The target is a Nudix hydrolase domain-containing protein from Flavobacteriia, possibly a single domain of it.

Target sequence: MKKIYRQAVMAVILNPDKKFLIGYSPRDKSYKFPQGGLEKGEDTISCIKRELKEELDYHLEERDILNVYQEKIAYPFPPDVHPVFIGQQLKIVKIRYNPKSNIIPQDDEFSVLHWISPEEMNQYNFEYREKAYHRALEICELI

The binder is a 64-residue minibinder with three helices.

Starting binder: MKGIYTEEELEEKVKEQRVYAVSKYAETGDYDVMFEVKKKLRELFEADGFPSSKFAKIYKRYFD

The two are predicted to dock like this:
Amino acid sequence: MKKIYRQAVMAVILNPDKKFLIGYSPRDKSYKFPQGGLEKGEDTISCIKRELKEELDYHLEERDILNVYQEKIAYPFPPDVHPVFIGQQLKIVKIRYNPKSNIIPQDDEFSVLHWISPEEMNQYNFEYREKAYHRALEICELI
Amino acid sequence: MKGIYTEEELEEKVKEQRVYAVSKYAETGDYDVMFEVKKKLRELFEADGFPSSKFAKIYKRYFD
Repeated sequence: MKKIYRQAVMAVILNPDKKFLIGYSPRDKSYKFPQGGLEKGEDTISCIKRELKEELDYHLEERDILNVYQEKIAYPFPPDVHPVFIGQQLKIVKIRYNPKSNIIPQDDEFSVLHWISPEEMNQYNFEYREKAYHRALEICELI
Repeated sequence: MKGIYTEEELEEKVKEQRVYAVSKYAETGDYDVMFEVKKKLRELFEADGFPSSKFAKIYKRYFD
């Protein structure tokens, strides 16, 4: 069986203090950015809107999308984590936080949420995603 | 019958479809089976009135 990279989208959601949102994943025992896999025929914006609604009850309006980057990040999964995927490739969407929207964990993806600055990254365990997340912050011009 | 499953019954269908989808992908190499299964399962949850976040929660438990 040939394993593939999952095609996905991640959100870098920035508040007025220039902090971005991360959440702890009990399943992965590590922190990660909001993200999810593309469905067939789904474009990047439709995907991230759906994922943020499903994960956080967050209603993303297109006027709050600051950029959709062409460069993807990627990370391999640890061995035998997934029967189909060997890793994930993610497009990055930079988003201005809308405080009128909900930001409430919905689907067990996250047990706790934090707003952090780039300097605080070393206080959180990202496991195998960490190097790729630093690249994502470079792409977003946050480091 | 459409629209008569409990959450527990739908979760069992998700588990069954994971086994089917992984096996079919191993046999064919065609990832489309994973998209088709997700679409079908979403439709089943919606037909029984479950919110999309409930579908996502249960689906991710077995497919992510």

The target site combines nonpolar residues (Met1, Ile4, Pro83, Val84, Phe85), acidic ones (including Glu39, Glu54, Glu55, Asp107, Asp108 and Glu109) and basic ones (including Arg6, Lys40 and Arg50). All structures and binding outcomes here are computed predictions, with no experimental measurements behind them. Each trial mutates the best binder so far, called the parent.

## Trial 1: Y31M/A56F

Binder Tyr31, in helix 2, packs against target Ile4, Val84 and Phe85; Ala56, in helix 3, touches target Glu54. What's the predicted binding verdict on Y31M/A56F?

Result: Unfavorable, with weaker binding predicted. No reliable pose emerges, and the parent stays. Losing the ring at 31 or crowding position 56 could be responsible.

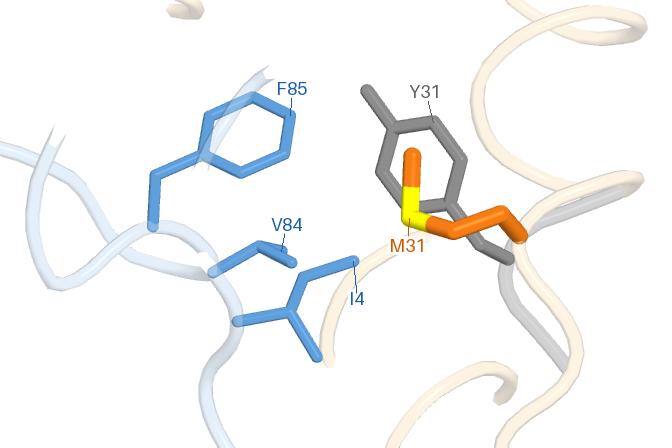
Y31M near target Ile4, Val84 and Phe85, with the old side chain gray, the new one orange and target residues blue. These views use one predicted model apiece and draw its polar contacts as dashes; the description keeps to bonds found in a majority of the models.

## Trial 2: E36D

Binder Glu36, in helix 2, has no steady target contact. Does E36D reduce predicted binding?

Result: No, it increases it, and this becomes the parent. Asp36 forms a salt bridge with target Lys40, probably because the shorter chain positions its charge better. Binder Ser52 and Ser53 now touch target Glu54, although binder Asp32, Lys60 and Arg61 each lose a salt bridge.

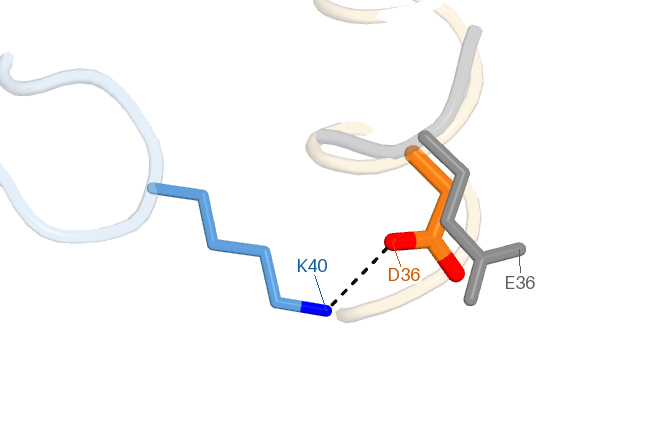
E36D beside target Lys40.

## Trial 3: D36K/K38I/K60A

Binder Asp36 pairs with target Lys40, Lys38 (helix 2) with target Glu39, and Lys60 (helix 3) with target Glu55, Asp107 and Glu109. Is D36K/K38I/K60A expected to increase affinity?

Result: No; a large decrease is expected, with no dependable pose. Reversing one charge and removing two likely dismantles these salt bridges.

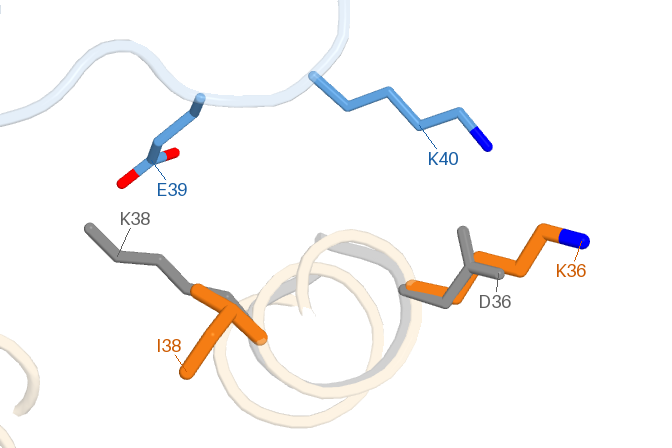
K38I and D36K overlaid on the parent's pose, near target Glu39 and Lys40.

## Trial 4: Y31F/K57Q/D64L

Binder Tyr31 rests on target Val84 and Phe85. Lys57, in helix 3, forms a salt bridge with target Asp108, and the terminal Asp64 forms one with target Arg6. How does Y31F/K57Q/D64L fare?

Result: Favorably, with stronger binding predicted; all three carry forward. Phe31 adds target Ile4, and Gln57 hydrogen-bonds to Asp108. Leu64 packs against target Arg6, Phe77 and His82, with a backbone hydrogen bond to Arg6. Extra nonpolar packing may outweigh the lost salt bridges, but no single mutation can be credited.

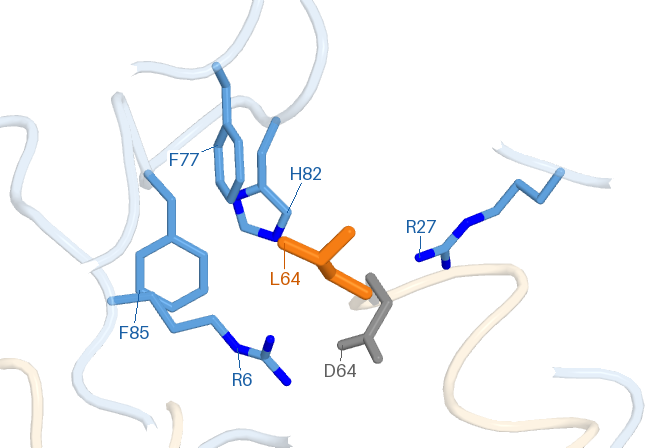
D64L among target Arg6, Arg27, Phe77, His82 and Phe85.

## Trial 5: V22F/F35L

Binder Val22, in helix 1, touches target Met1 and Pro83; Phe35, in helix 2, lies against target Glu39 and Lys40. Does V22F/F35L reduce predicted binding?

Result: No, it increases it, giving a new parent. Phe22 covers target Pro83 and Val84, while Leu35 only grazes target Leu38 and Lys40. Binder Leu64 loses its hydrogen bond and its contact with target Phe77. A ring plausibly suits the nonpolar patch better than the charged one, though neither mutation is tested alone.

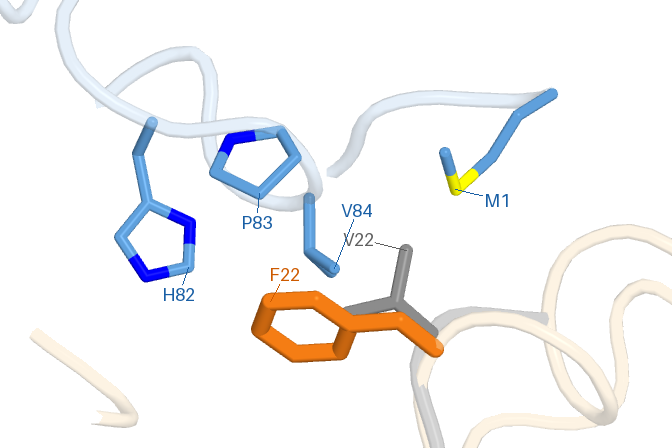
V22F near target Met1, His82, Pro83 and Val84.

## Trial 6: K38S

Binder Lys38 packs against target Glu39 and forms a salt bridge with it, but also sits near the like-charged target Arg6. Is K38S expected to increase affinity?

Result: No; a large decrease is expected, and no convincing pose remains. Serine lacks both reach and charge, so this lone mutation suggests that the Glu39 contact outweighs any nearby repulsion.

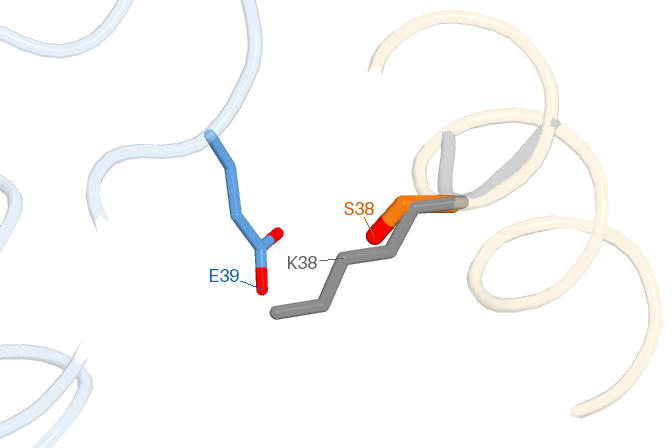
K38S overlaid on the parent's pose, beside target Glu39.

## Trial 7: L35M/D36Y/L64V

Binder Leu35 brushes target Leu38 and Lys40, Asp36 pairs with Lys40, and Leu64 rests on target Arg6. What's the predicted verdict on L35M/D36Y/L64V?

Result: Unfavorable, with much weaker binding predicted. Met35 packs against target Glu39 and Lys40, Tyr36 finds no steady partner, and Val64 trades Arg6 for target His82. The lost salt bridge is a likely contributor.

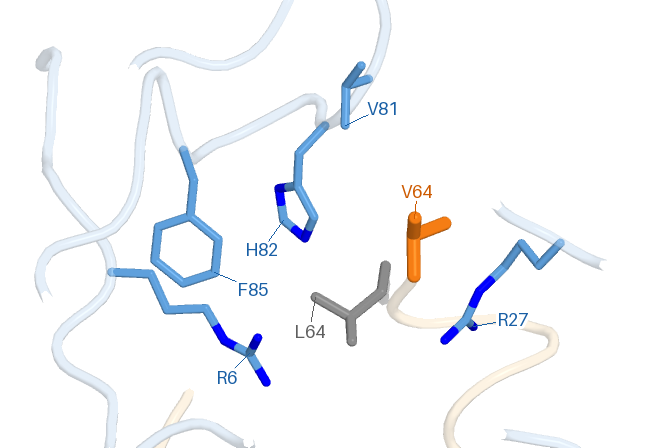
L64V near target Arg6, Val81, His82 and Phe85.

## Trial 8: T28I/D48S

Binder Thr28 (helix 1) and Asp48 (helix 2) make no steady target contacts. Does T28I/D48S reduce predicted binding?

Result: Yes, it reduces it, and the parent stays. Neither new residue engages the target. Contacts elsewhere are both gained and lost, offering no clear explanation.

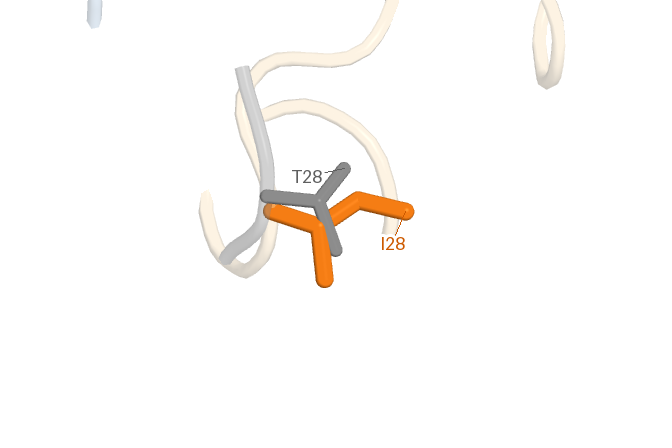
T28I, with no target residue close enough to draw.

## Trial 9: Y25E/A26I/G29R

In binder helix 1, Tyr25 packs against target Met1 and Val84 and hydrogen-bonds to the backbone of target Lys2. Ala26 touches Met1, and the loop residue Gly29 has no steady partner. Is Y25E/A26I/G29R expected to increase affinity?

Result: No; a large decrease is expected, with the pose uncertain. Glutamate probably serves this nonpolar surface poorly, and added bulk at 26 or 29 may also hurt.

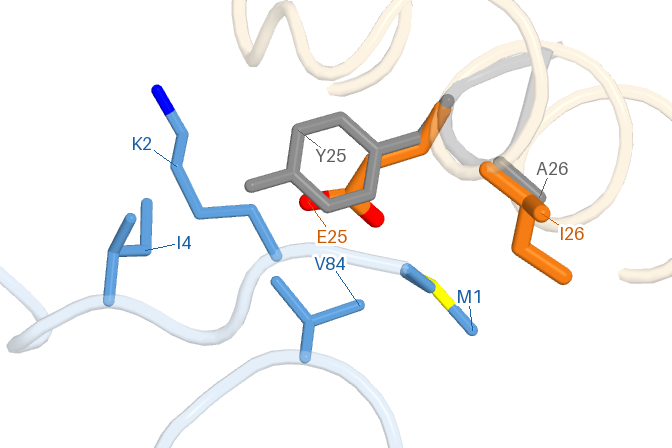
Y25E and A26I overlaid on the parent's pose, near target Met1, Lys2, Ile4 and Val84.

## Trial 10: S52Y/S53K/Q57K

In binder helix 3, Ser52 hydrogen-bonds to target Glu54, Ser53 touches Glu54 and target Gln106, and Gln57 hydrogen-bonds to target Asp108. What's the predicted verdict on S52Y/S53K/Q57K?

Result: Unfavorable, with much weaker binding predicted and no reliable pose. Earlier parents accommodate Lys57, so crowding where the serines sit is the likelier cause.

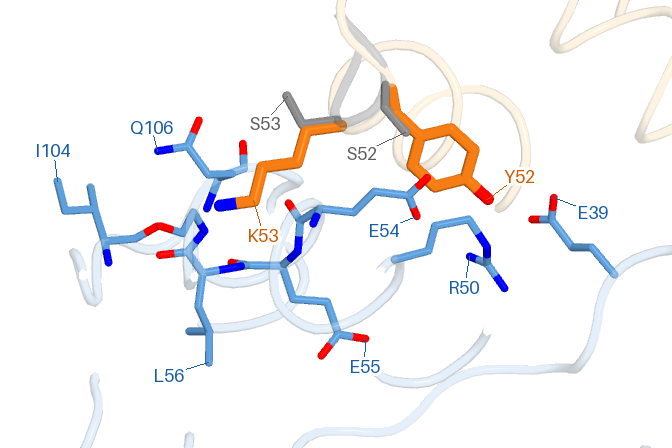
S52Y and S53K overlaid on the parent's pose, near target Arg50, Glu54, Glu55 and Gln106.

## Trial 11: F31R/S53N

Binder Phe31 covers target Ile4, Val84 and Phe85, while Ser53 meets target Glu54 and Gln106. Does F31R/S53N reduce predicted binding?

Result: Yes, it reduces it. Arg31 keeps only Ile4, leaving binder Met34 to touch Val84 and Phe85. Asn53 adds a hydrogen bond to the Gln106 backbone, which apparently cannot offset putting a charge on the nonpolar patch.

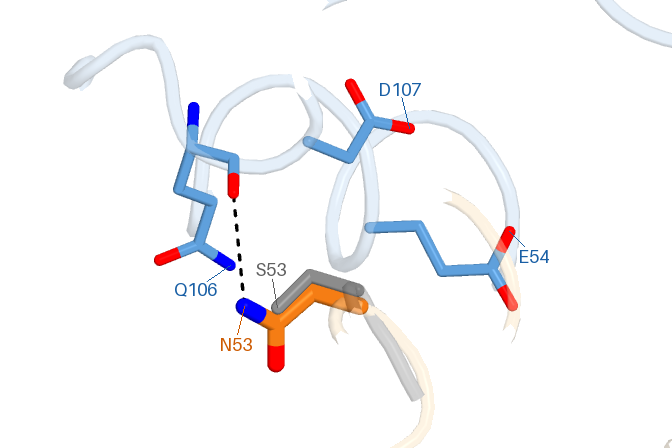
S53N near target Glu54, Gln106 and Asp107.

## Trial 12: A26V/L35S/F63Y

Binder Ala26 touches target Met1, and Leu35 skims target Leu38 and Lys40. Phe63, in helix 3, hydrogen-bonds through its backbone to target His82. Is A26V/L35S/F63Y expected to increase affinity?

Result: No; a large decrease is expected, without a trustworthy pose. The contacts do not explain it, since tyrosine could make the same backbone bond.

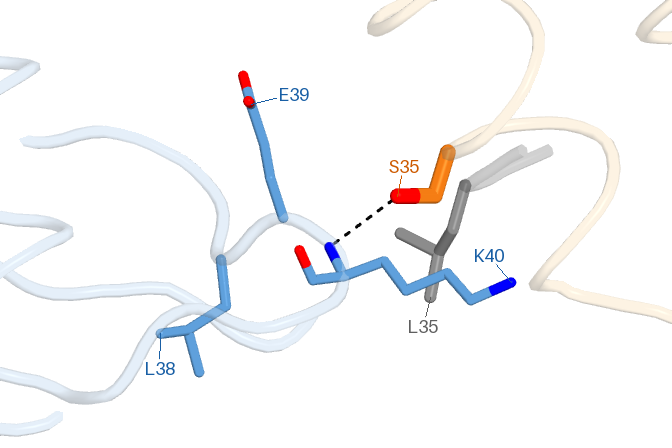
L35S near target Leu38, Glu39 and Lys40.

## Trial 13: F22Y/D36E/K38R

Binder Phe22 lies on target Pro83 and Val84, while Asp36 and Lys38 pair with target Lys40 and Glu39, respectively. What's the predicted verdict on F22Y/D36E/K38R?

Result: Unfavorable, with much weaker binding predicted and no settled pose. Every charge is preserved, so side-chain geometry probably matters. D36E also undoes the favorable mutation of trial 2.

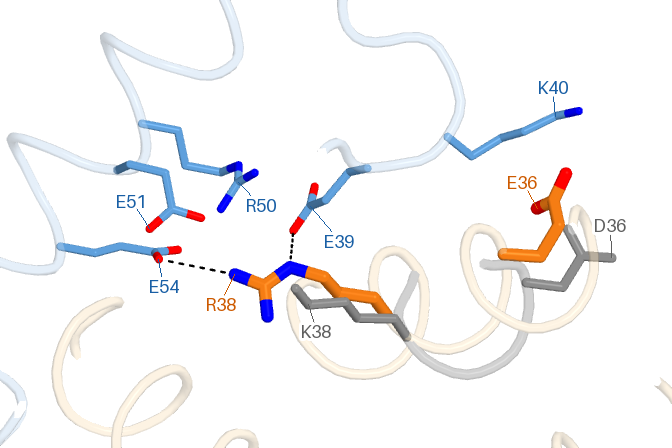
K38R and D36E near target Glu39, Lys40, Arg50 and Glu54.

## Trial 14: G29A/L64I

Binder Gly29 has no steady target contact, and Leu64 packs against target Arg6. Does G29A/L64I reduce predicted binding?

Result: Yes, greatly. Ala29 just reaches target Lys2, and Ile64 only grazes target Arg6, Val81 and His82. Branching near the backbone may fit poorly at 64, as with valine, or the loop may need glycine's flexibility.

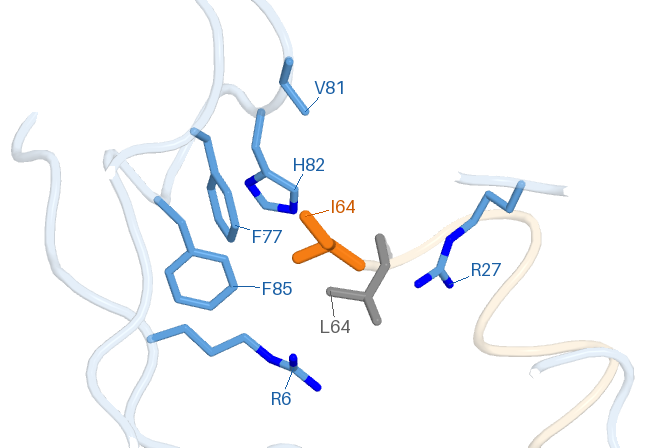
L64I near target Arg6, Val81, His82 and Phe85.

## Trial 15: R42N/L64Y

Binder Arg42, in helix 2, forms salt bridges with target Glu39 and Glu54, close to target Arg50. Leu64 rests on target Arg6. Is R42N/L64Y expected to increase affinity?

Result: No; a large decrease is expected, with no dependable pose. Short, neutral asparagine cannot replace those bridges, and tyrosine may be too bulky.

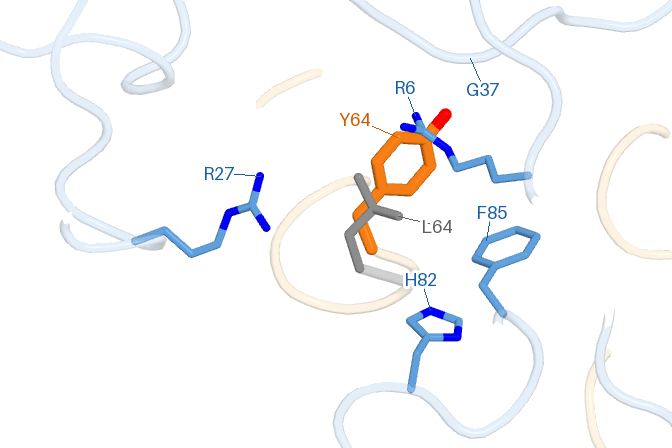
L64Y overlaid on the parent's pose, near target Arg6, Arg27, His82 and Phe85.

## Trial 16: L35A/K38E

Binder Leu35 lightly touches target Leu38 and Lys40, and Lys38 pairs with target Glu39. What's the predicted verdict on L35A/K38E?

Result: Unfavorable, with much weaker binding predicted and the pose unresolved. Glu38 would face another acid, probably turning attraction into repulsion.

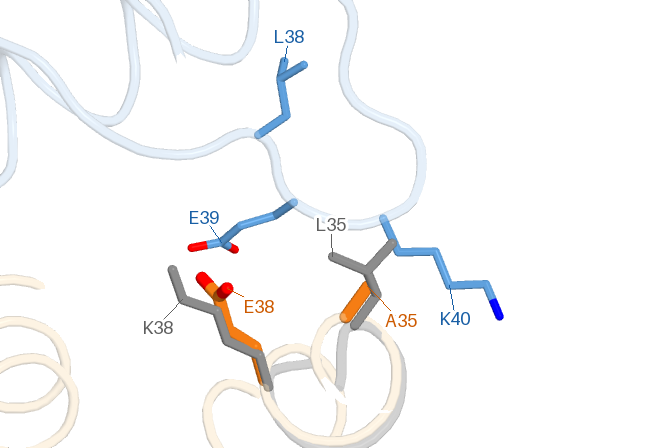
K38E and L35A overlaid on the parent's pose, near target Leu38, Glu39 and Lys40.

## Trial 17: K38E/F63R

Binder Lys38 pairs with target Glu39, and the Phe63 backbone bonds to target His82. Does K38E/F63R reduce predicted binding?

Result: Yes, greatly, again without a reliable pose. The charge reversal may suffice, so little can be inferred about Arg63.

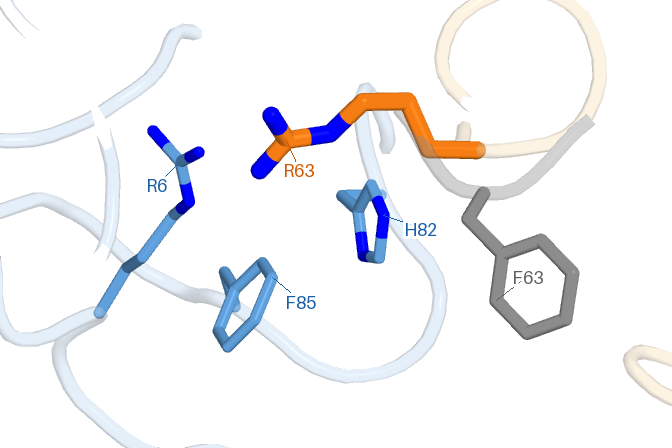
F63R overlaid on the parent's pose, near target Arg6, His82 and Phe85.

## Trial 18: K39A/D48S

Binder Lys39 and Asp48, both in helix 2, lack steady target contacts. Is K39A/D48S expected to increase affinity?

Result: Yes, an increase is expected, and both carry forward. Neither new residue engages the target, and packing against target Met1 and Lys40 diminishes, so contacts do not explain the gain. D48S also appears in the unfavorable trial 8, leaving its own effect unclear.

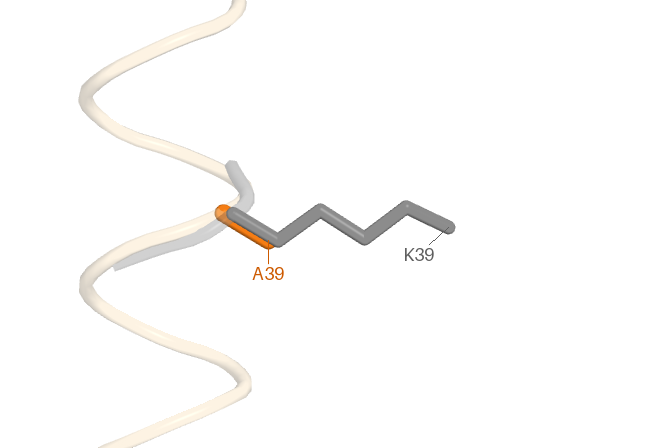
K39A, with no target residue close enough to draw.

## Trial 19: K38L/S53P/K60Q

Binder Lys38 pairs with target Glu39, and Ser53 touches target Gln106. Lys60 packs against target Arg27 and bridges target Glu55, Asp107 and Glu109. What's the predicted verdict on K38L/S53P/K60Q?

Result: Unfavorable, with much weaker binding predicted and no convincing pose. Losing both charges likely hurts, and proline may distort helix 3.

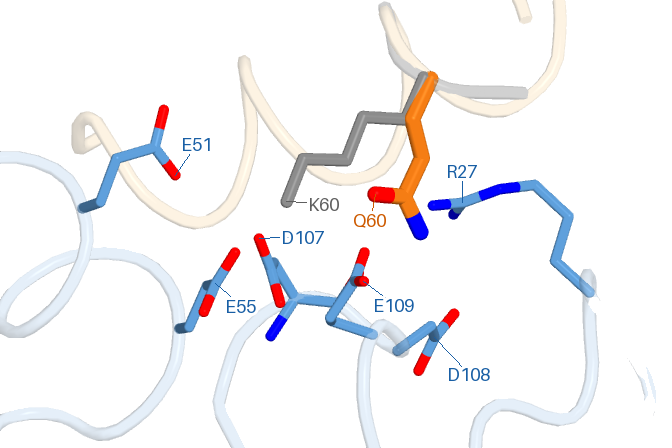
K60Q overlaid on the parent's pose, near target Arg27, Glu55, Asp107 and Glu109.

## What the target wants

The best design comes from trial 18 and carries V22F/Y31F/F35L/E36D/K39A/D48S/K57Q/D64L. It is predicted to bind far better than the start, with a confidently modelled interface.

Final binder: MKGIYTEEELEEKVKEQRVYAFSKYAETGDFDVMLDVKAKLRELFEASGFPSSKFAQIYKRYFL

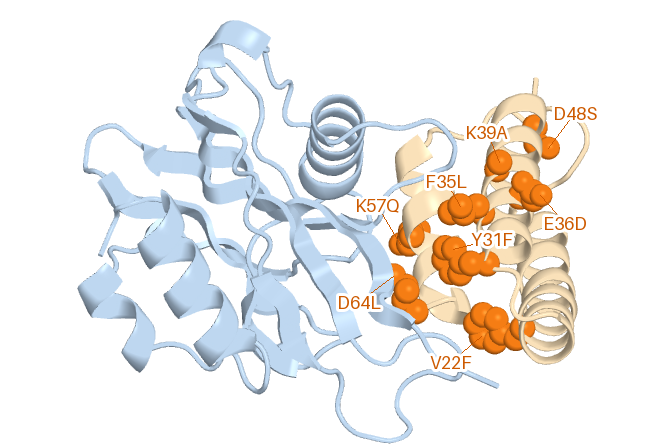
The final complex, with the target pale blue, the binder pale orange and side chains that differ from the start as orange spheres.

The predictions favor aromatic binder residues, Phe22, Tyr25 and Phe31, over the target's nonpolar patch of Met1, Ile4, Pro83, Val84 and Phe85. They also favor well-placed charges: binder Asp36 against target Lys40, Lys38 against Glu39, Arg42 against Glu39 and Glu54, and Lys60 against Glu55, Asp107 and Glu109. Single mutations support Asp36 and Lys38; the other preferences are inferred from combinations.

Along the rest of the binder, the favored design keeps small residues at 52, 53 and 56, Gln57 hydrogen-bonded to target Asp108, and Leu64 against target Arg6 and Phe85. The predictions argue against placing charges on the nonpolar patch, removing or reversing the charges at 36, 38, 42 and 60, adding much bulk at 52 or 56, and assuming that a similar side chain will fit equally well.